A phenylalanine stands out from one helix of the target, an ArsR family transcriptional regulator, on a surface otherwise made largely of small, polar and charged side chains. The binder set against this surface was a helical minibinder of 66 residues.

Target sequence: MTASADALIDDRTDAVFQALADRTRRDIVRRVAVEGLSVSELASSYDMSFAAVQKHVAVLERAGLVTKERVGRSQVTHADVGAIRTVRDLLGELEVQWRGRVERIDALLAEDA

Starting binder sequence: SKQEDRDEYYFLASKVIDAIAEGASREQALALAAKLTSEIPDKDLGRSIYKGIEPVVDEFIADDNQ

Co-folded model of the target and the binder:
Amino acid sequence: MTASADALIDDRTDAVFQALADRTRRDIVRRVAVEGLSVSELASSYDMSFAAVQKHVAVLERAGLVTKERVGRSQVTHADVGAIRTVRDLLGELEVQWRGRVERIDALLAEDA
Amino acid sequence: SKQEDRDEYYFLASKVIDAIAEGASREQALALAAKLTSEIPDKDLGRSIYKGIEPVVDEFIADDNQ
């Protein structure tokens, strides 16, 4: 269903915002954008349990912000900047719409004030 | 090597956690862990890895608020 595809895009956008609303998850994305990091490297980088680190990674992966690649017996996490660009484009569109509404309201208030 | 064993533990643990994140129940996740670790030729290593995965699964499920 075509309506389902639009709903899935909205759900992914929500997931990206929720994923980035955490400073640890933002730090993970920043680091894996510089270079891919193994599960072992990520687990050792934070003062929290392995399960807690993996919860953060799972949220990021569900949001499309990171991807995983098997390299031999290791799993390496990489950033996916495409998901971030999609959210940036959305915020840009909202800014344009908001600016138009504000201009109309300002015009009405100026005429009446 | 010990490094390879440790890497395999983390790899298998992350695969089991991925299954939970995709909707698997605890029972399904532990069945996957048992299946994956049974494929390891060193049976003592496989049991050790499985025992290490169990508490990770329980901790991951217990706090679903991220």

All structures and effects on binding described here were computed rather than measured, and may be mistaken. Each design was made from, and compared with, the best one so far, called the template.

## Design 1: K15E

K15E reversed a charge on the binder's first helix. The starting binder could not be placed reliably on the target, so Lys15 had no assignable partner. The change was computed to be favorable. Glu15 formed a salt bridge with target Arg70, and the likely explanation was electrostatic: a carboxylate complements an arginine, whereas a lysine would repel it. This design became the template.

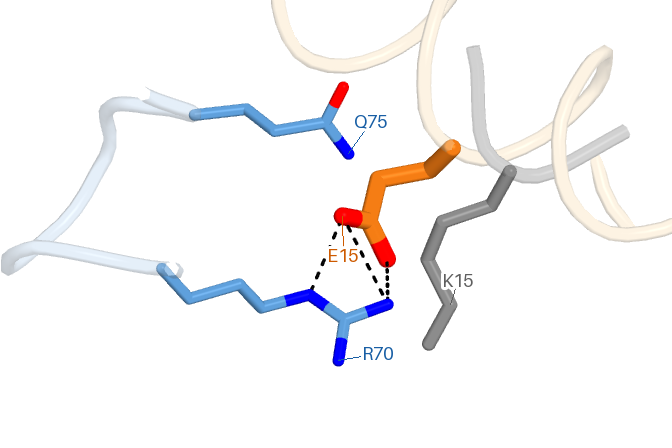
K15E beside target Arg70 and Gln75, with the old side chain in gray, the new one in orange and the target's residues in blue. In every panel, a dashed line is a polar contact in that particular model; some don't hold up in repeat predictions, and the text doesn't count them.

## Design 2: E8L/A21D

E8L/A21D altered both ends of the first helix, where Glu8 had paired with target Arg73 and Ala21 had no consistent partner. The modelled interaction got stronger, and both changes were carried forward. Leu8 only grazed Arg73, while Asp21 made a salt bridge with target Arg62, despite lying near the like charge of target Glu61. The new ion pair may have outweighed the lost one, but neither change was tested alone.

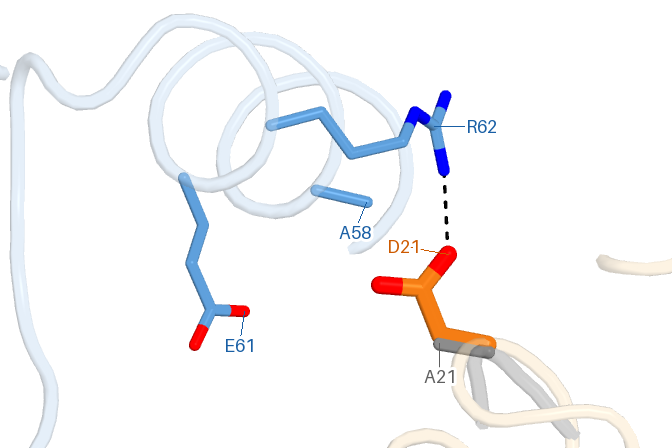
A21D with target Ala58, Glu61 and Arg62.

## Design 3: Y10V/D64E

In the template, Tyr10 of the first helix rested against target Ser40, Ala43 and Phe50, and Asp64 of the third helix lay against target Lys55 in a salt bridge. Y10V/D64E was computed to be strongly unfavorable and was dropped. No dependable binding arrangement remained. Valine may have been too short to fill the tyrosine's place, or the longer glutamate may have misplaced its charge; the two effects could not be separated.

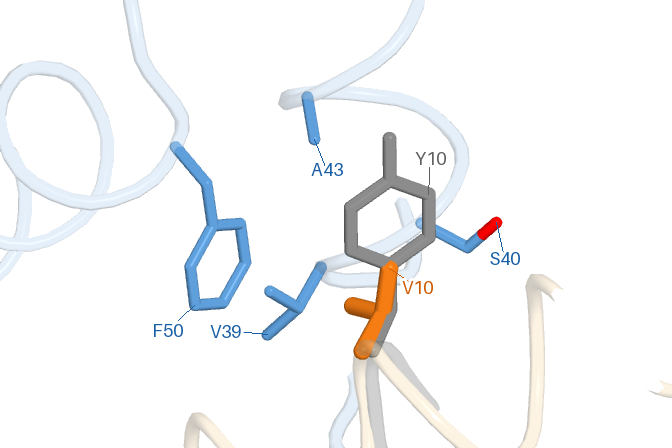
Y10V among target Val39, Ser40, Ala43 and Phe50.

## Design 4: D63L

D63L replaced an aspartate on the third helix that had made no lasting contact with the target. With leucine there, the modelled interaction got stronger. Leu63 settled against target Ala51, Ala52 and Lys55. Alanine methyl groups and the aliphatic stem of a lysine offer a nonpolar patch, which probably suited leucine better than a short, charged side chain. The change joined the template.

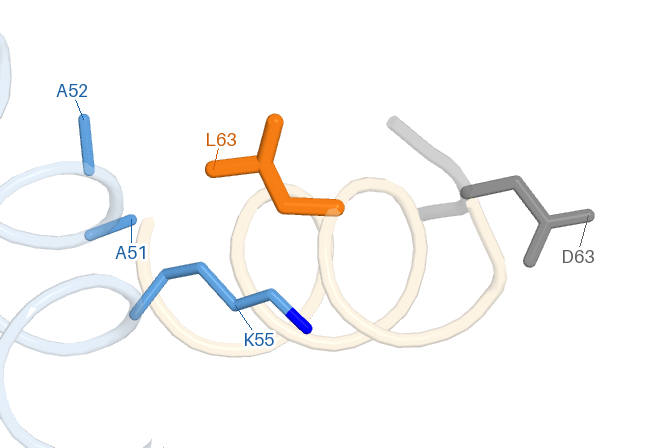
D63L near target Ala51, Ala52 and Lys55, with the old binder laid onto the new pose.

## Design 5: D18Y

Asp18, on the binder's first helix, held a salt bridge to target Lys68 and a hydrogen bond to target Gln75. D18Y made the modelled interaction much weaker, so the aspartate stayed. Tyr18 kept neither bond and merely brushed target Glu61 and Lys68. A bulky, neutral ring was apparently a poor substitute for a compact carboxylate between these polar partners.

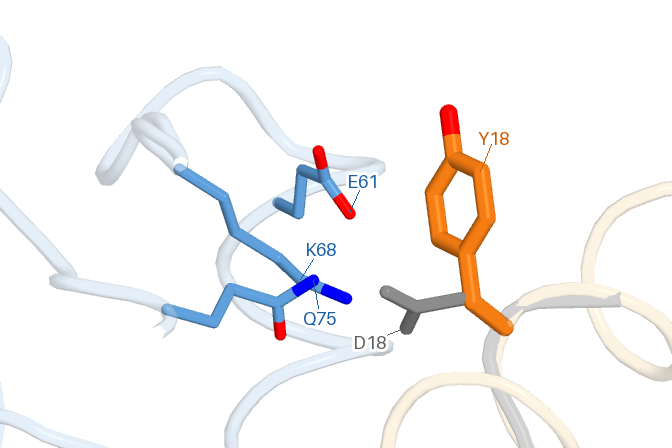
D18Y with target Glu61, Lys68 and Gln75.

## Design 6: Y10L/D21T

Y10L/D21T replaced the tyrosine lying on target Ser40, Ala43 and Phe50, along with the aspartate that paired with target Arg62 close to Glu61. The combination was computed to be favorable and became the template.

Leu10 kept the contacts with Ser40 and Phe50, and Thr21 only skimmed target Ala58. Elsewhere, binder Phe60 gained packing against Ala58, binder Phe11 lost its contact with target Arg70, and binder Asp18 came near Glu61. Leucine may have fitted more neatly, or threonine may have relieved repulsion at position 21, but the credit could not be divided. The Arg62 salt bridge was evidently dispensable in this combination.

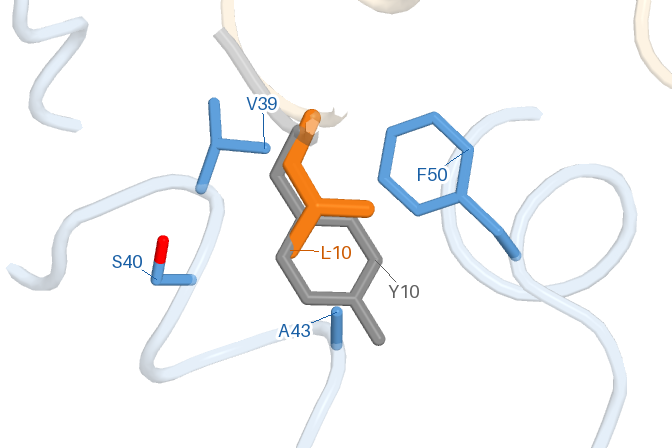
Y10L among target Val39, Ser40, Ala43 and Phe50.

## Design 7: E15Q

E15Q exchanged the glutamate paired with target Arg70 for its neutral amide. The modelled interaction was essentially unchanged, and the template kept Glu15. Gln15 made only glancing contact with target Arg70 and Gln75. Since losing the salt bridge cost so little, the earlier gain from K15E may have owed more to removing the lysine than to adding an acid.

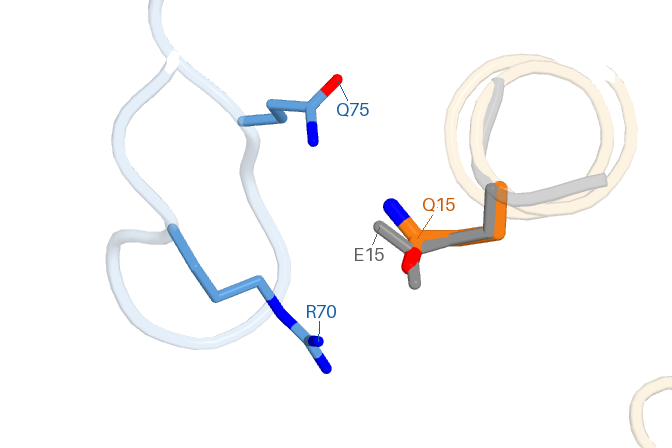
E15Q beside target Arg70 and Gln75.

## Design 8: D64I

D64I put a branched hydrocarbon in place of the third-helix aspartate that bridged to target Lys55. This single change was computed to be highly unfavorable and was not kept. The binder no longer had a well-defined position on the target. Isoleucine cannot pair with the lysine's charged tip, which suggested that this salt bridge, unlike the one at binder position 15, helped to anchor the complex.

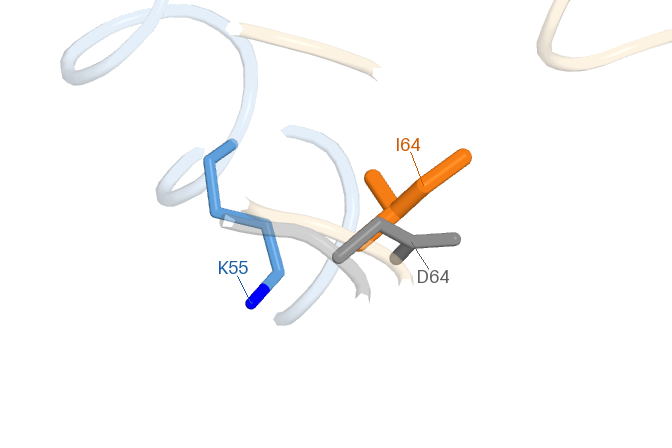
D64I next to target Lys55.

## Design 9: F11N/E59T

F11N/E59T involved both contacting helices. Binder Phe11 had lain across target Arg73, Ser74 and Gln75, while binder Glu59 had hydrogen-bonded to target Ser49 and leaned on Ala51. The modelled interaction got far weaker, and the template stood. With the docking now uncertain, no new contacts could be read. Asparagine lacks the ring's broad surface and threonine the glutamate's reach, so either loss, or both, could have been responsible.

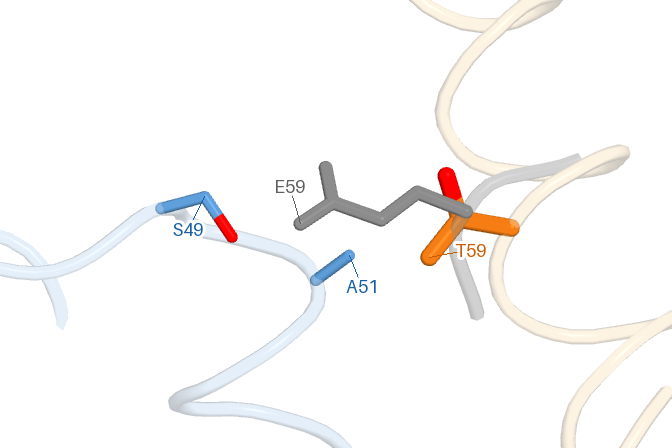
E59T near target Ser49 and Ala51, with the variant laid onto the earlier design's pose.

## Design 10: D7L/D18L

D7L/D18L turned two first-helix aspartates into leucines. Asp7 had hydrogen-bonded to target Ser40, and Asp18 had engaged target Lys68 and Gln75 while sitting near Glu61. The pair was computed to be very unfavorable and was set aside. No convincing complex emerged. Leucine side chains can make none of those polar bonds, which probably explained the result, although the share due to position 7 remained unknown.

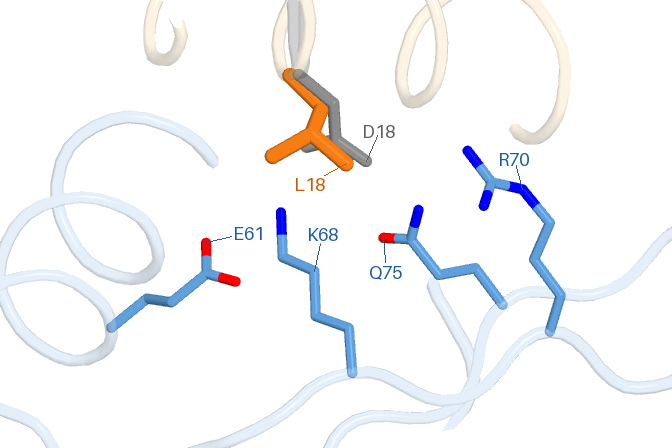
D18L near target Glu61, Lys68, Arg70 and Gln75, with the variant laid onto the earlier design's pose.

## Design 11: D18E

D18E added a methylene to the acid that bonded with target Lys68 and Gln75. The modelled interaction got weaker, and Asp18 was retained. Glu18 preserved the salt bridge to Lys68 and remained close to target Glu61, but the hydrogen bond to Gln75 disappeared. Charge alone therefore seemed insufficient: the shorter aspartate probably held its carboxylate where both partners could reach it.

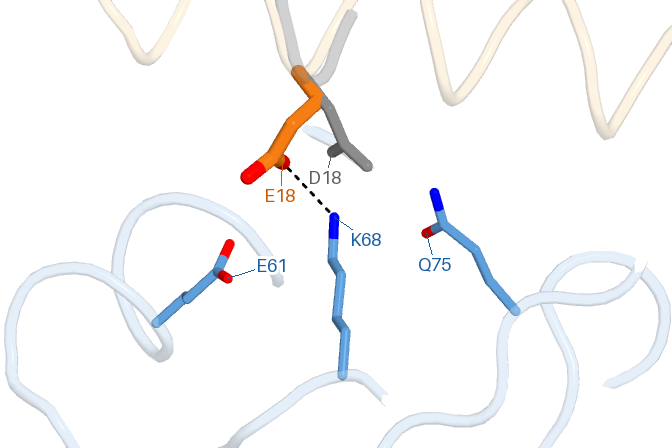
D18E with target Glu61, Lys68 and Gln75.

## Design 12: L10M/L63E

Binder Leu10 sat against target Ser40 and Phe50, and binder Leu63 against target Ala51, Ala52 and Lys55. Replacing both, as L10M/L63E, was computed to be unfavorable, and neither change was adopted.

Met10 kept the leucine's partners and added target Ala43, whereas Glu63 left the alanines and scarcely reached Lys55. Binder Glu59 and Ala62 gained backbone hydrogen bonds to Lys55, and binder Phe11 regained target Arg70, yet these additions did not compensate. Lost nonpolar packing at position 63 was a plausible cost, though the methionine could also have contributed.

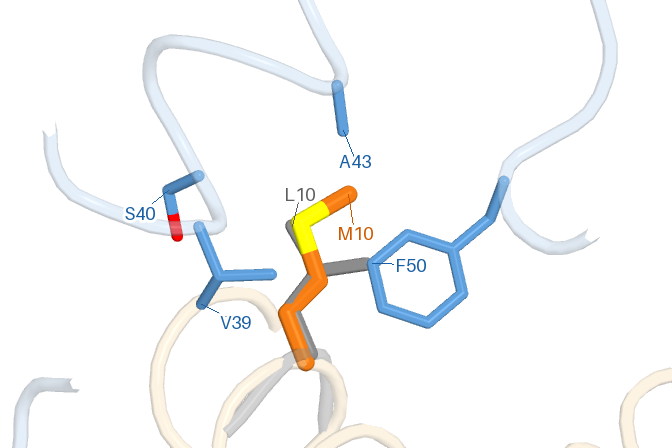
L10M among target Val39, Ser40, Ala43 and Phe50.

## Design 13: L63T/D64Y

L63T/D64Y changed neighbors on the third helix: the leucine covering target Ala51, Ala52 and Lys55, and the aspartate paired with that lysine. The result was a weaker modelled interaction, leaving the template as it was. Thr63 hardly met Lys55, Tyr64 lay against target Ala58, and binder Asp18 was no longer near target Glu61. A looser hold around Lys55 was the likely cause. The tyrosine's new packing may have made this setback milder than that of D64I.

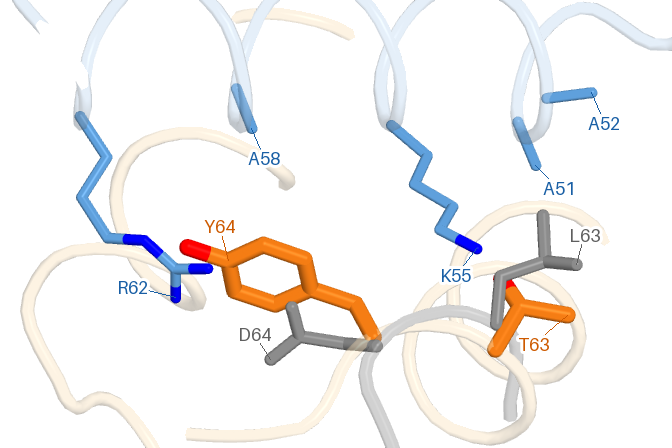
L63T/D64Y with target Ala51, Ala52, Lys55, Ala58 and Arg62.

## Design 14: A13G

A13G removed a first-helix methyl group that pressed against target Phe50. The change was computed to be severely unfavorable and was discarded. Gly13 made only marginal contact with the ring, and binder Ile17 lost its packing there too. Binder Ser14 gained hydrogen bonds to target Gln54 and Gln75, and binder Phe11 met target Arg70, without making up the loss. Glycine probably loosened the nonpolar seat around Phe50, and its flexibility may also have destabilized the helix.

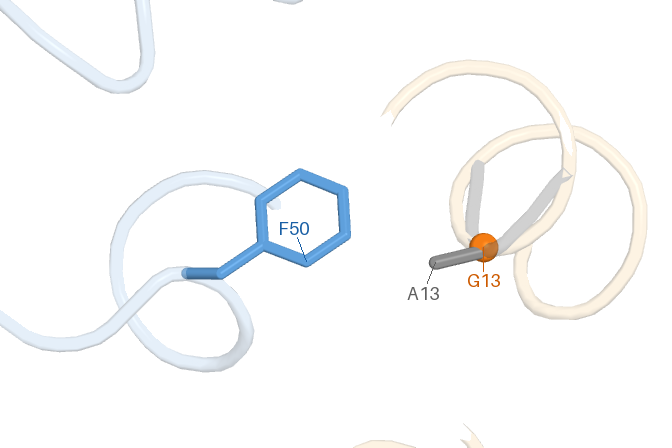
A13G next to target Phe50.

## Design 15: D18Y

D18Y was now made on the template carrying Leu10 and Thr21, in which Asp18 bonded to target Lys68 and Gln75 but also lay near Glu61. The modelled interaction again got much weaker, and the change was rejected. Tyr18 made only light contact with Glu61 and Lys68. Any relief from charge repulsion was apparently worth far less than the aspartate's polar bonds.

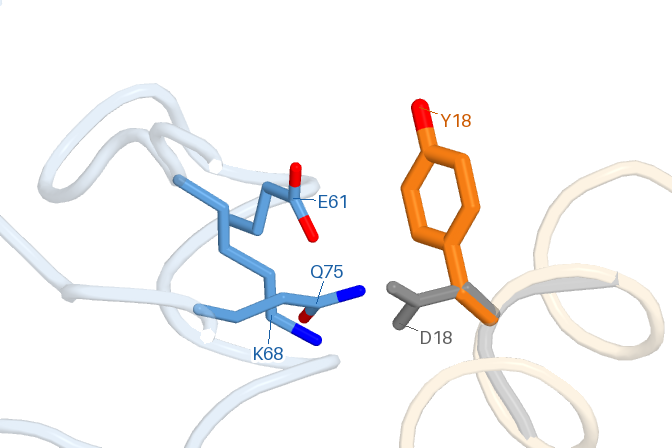
D18Y beside target Glu61, Lys68 and Gln75.

## Design 16: L10M

L10M, on its own, replaced the leucine touching target Ser40 and Phe50. It was computed to be unfavorable, so Leu10 remained. Met10 reached both of those residues and target Ala43 as well, so the contacts did not explain the decline. Perhaps the more flexible methionine cost more to hold in place. The result also meant that the loss with L10M/L63E could not be pinned on Glu63.

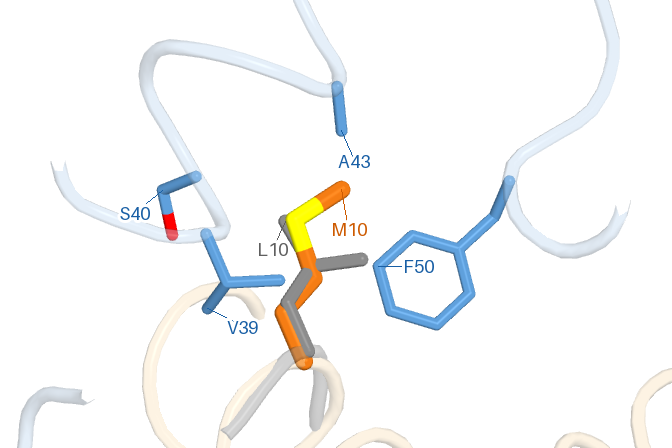
L10M with target Val39, Ser40, Ala43 and Phe50.

## The best design and what the target favored

Design 6 was the best overall, differing from the start by E8L/Y10L/K15E/A21T/D63L. Its modelled interaction was far stronger than the starting binder's, and its interface was predicted with confidence.

Final binder sequence: SKQEDRDLYLFLASEVIDAITEGASREQALALAAKLTSEIPDKDLGRSIYKGIEPVVDEFIALDNQ

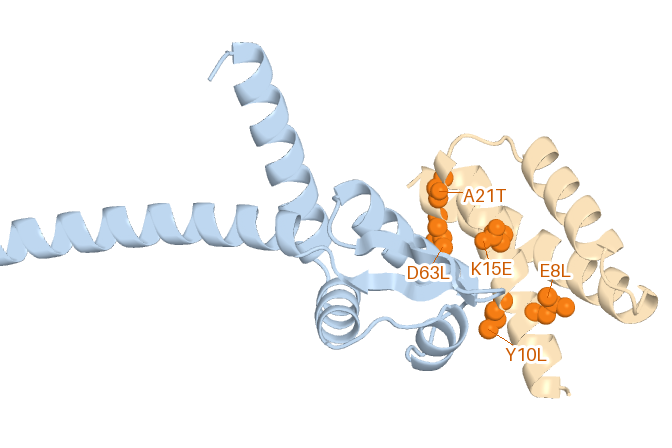
The whole final complex, with the target in pale blue, the binder in pale orange and the side chains that differ from the start as orange spheres.

The predictions favored a close nonpolar seat for target Phe50, built from binder Leu10, Ala13, Ile17 and Val56. Alanine did much better than glycine at position 13, and leucine better than methionine at 10. Alongside, binder Phe60 and Leu63 covered the target helix from Ala51 to Ala58, with leucine preferred to aspartate at 63.

Around this core, they favored short acids: binder Asp18 for target Lys68 and Gln75, and binder Asp64 for target Lys55. Binder position 15, facing target Arg70, accepted glutamate or glutamine. Binder Asp7, Phe11 and Glu59 seemed worth keeping, although each was changed only together with another residue.

The things to avoid, on these predictions, were lysine at binder position 15, glycine at 13, a longer or uncharged side chain at 18, and a hydrophobic replacement for the acid at 64.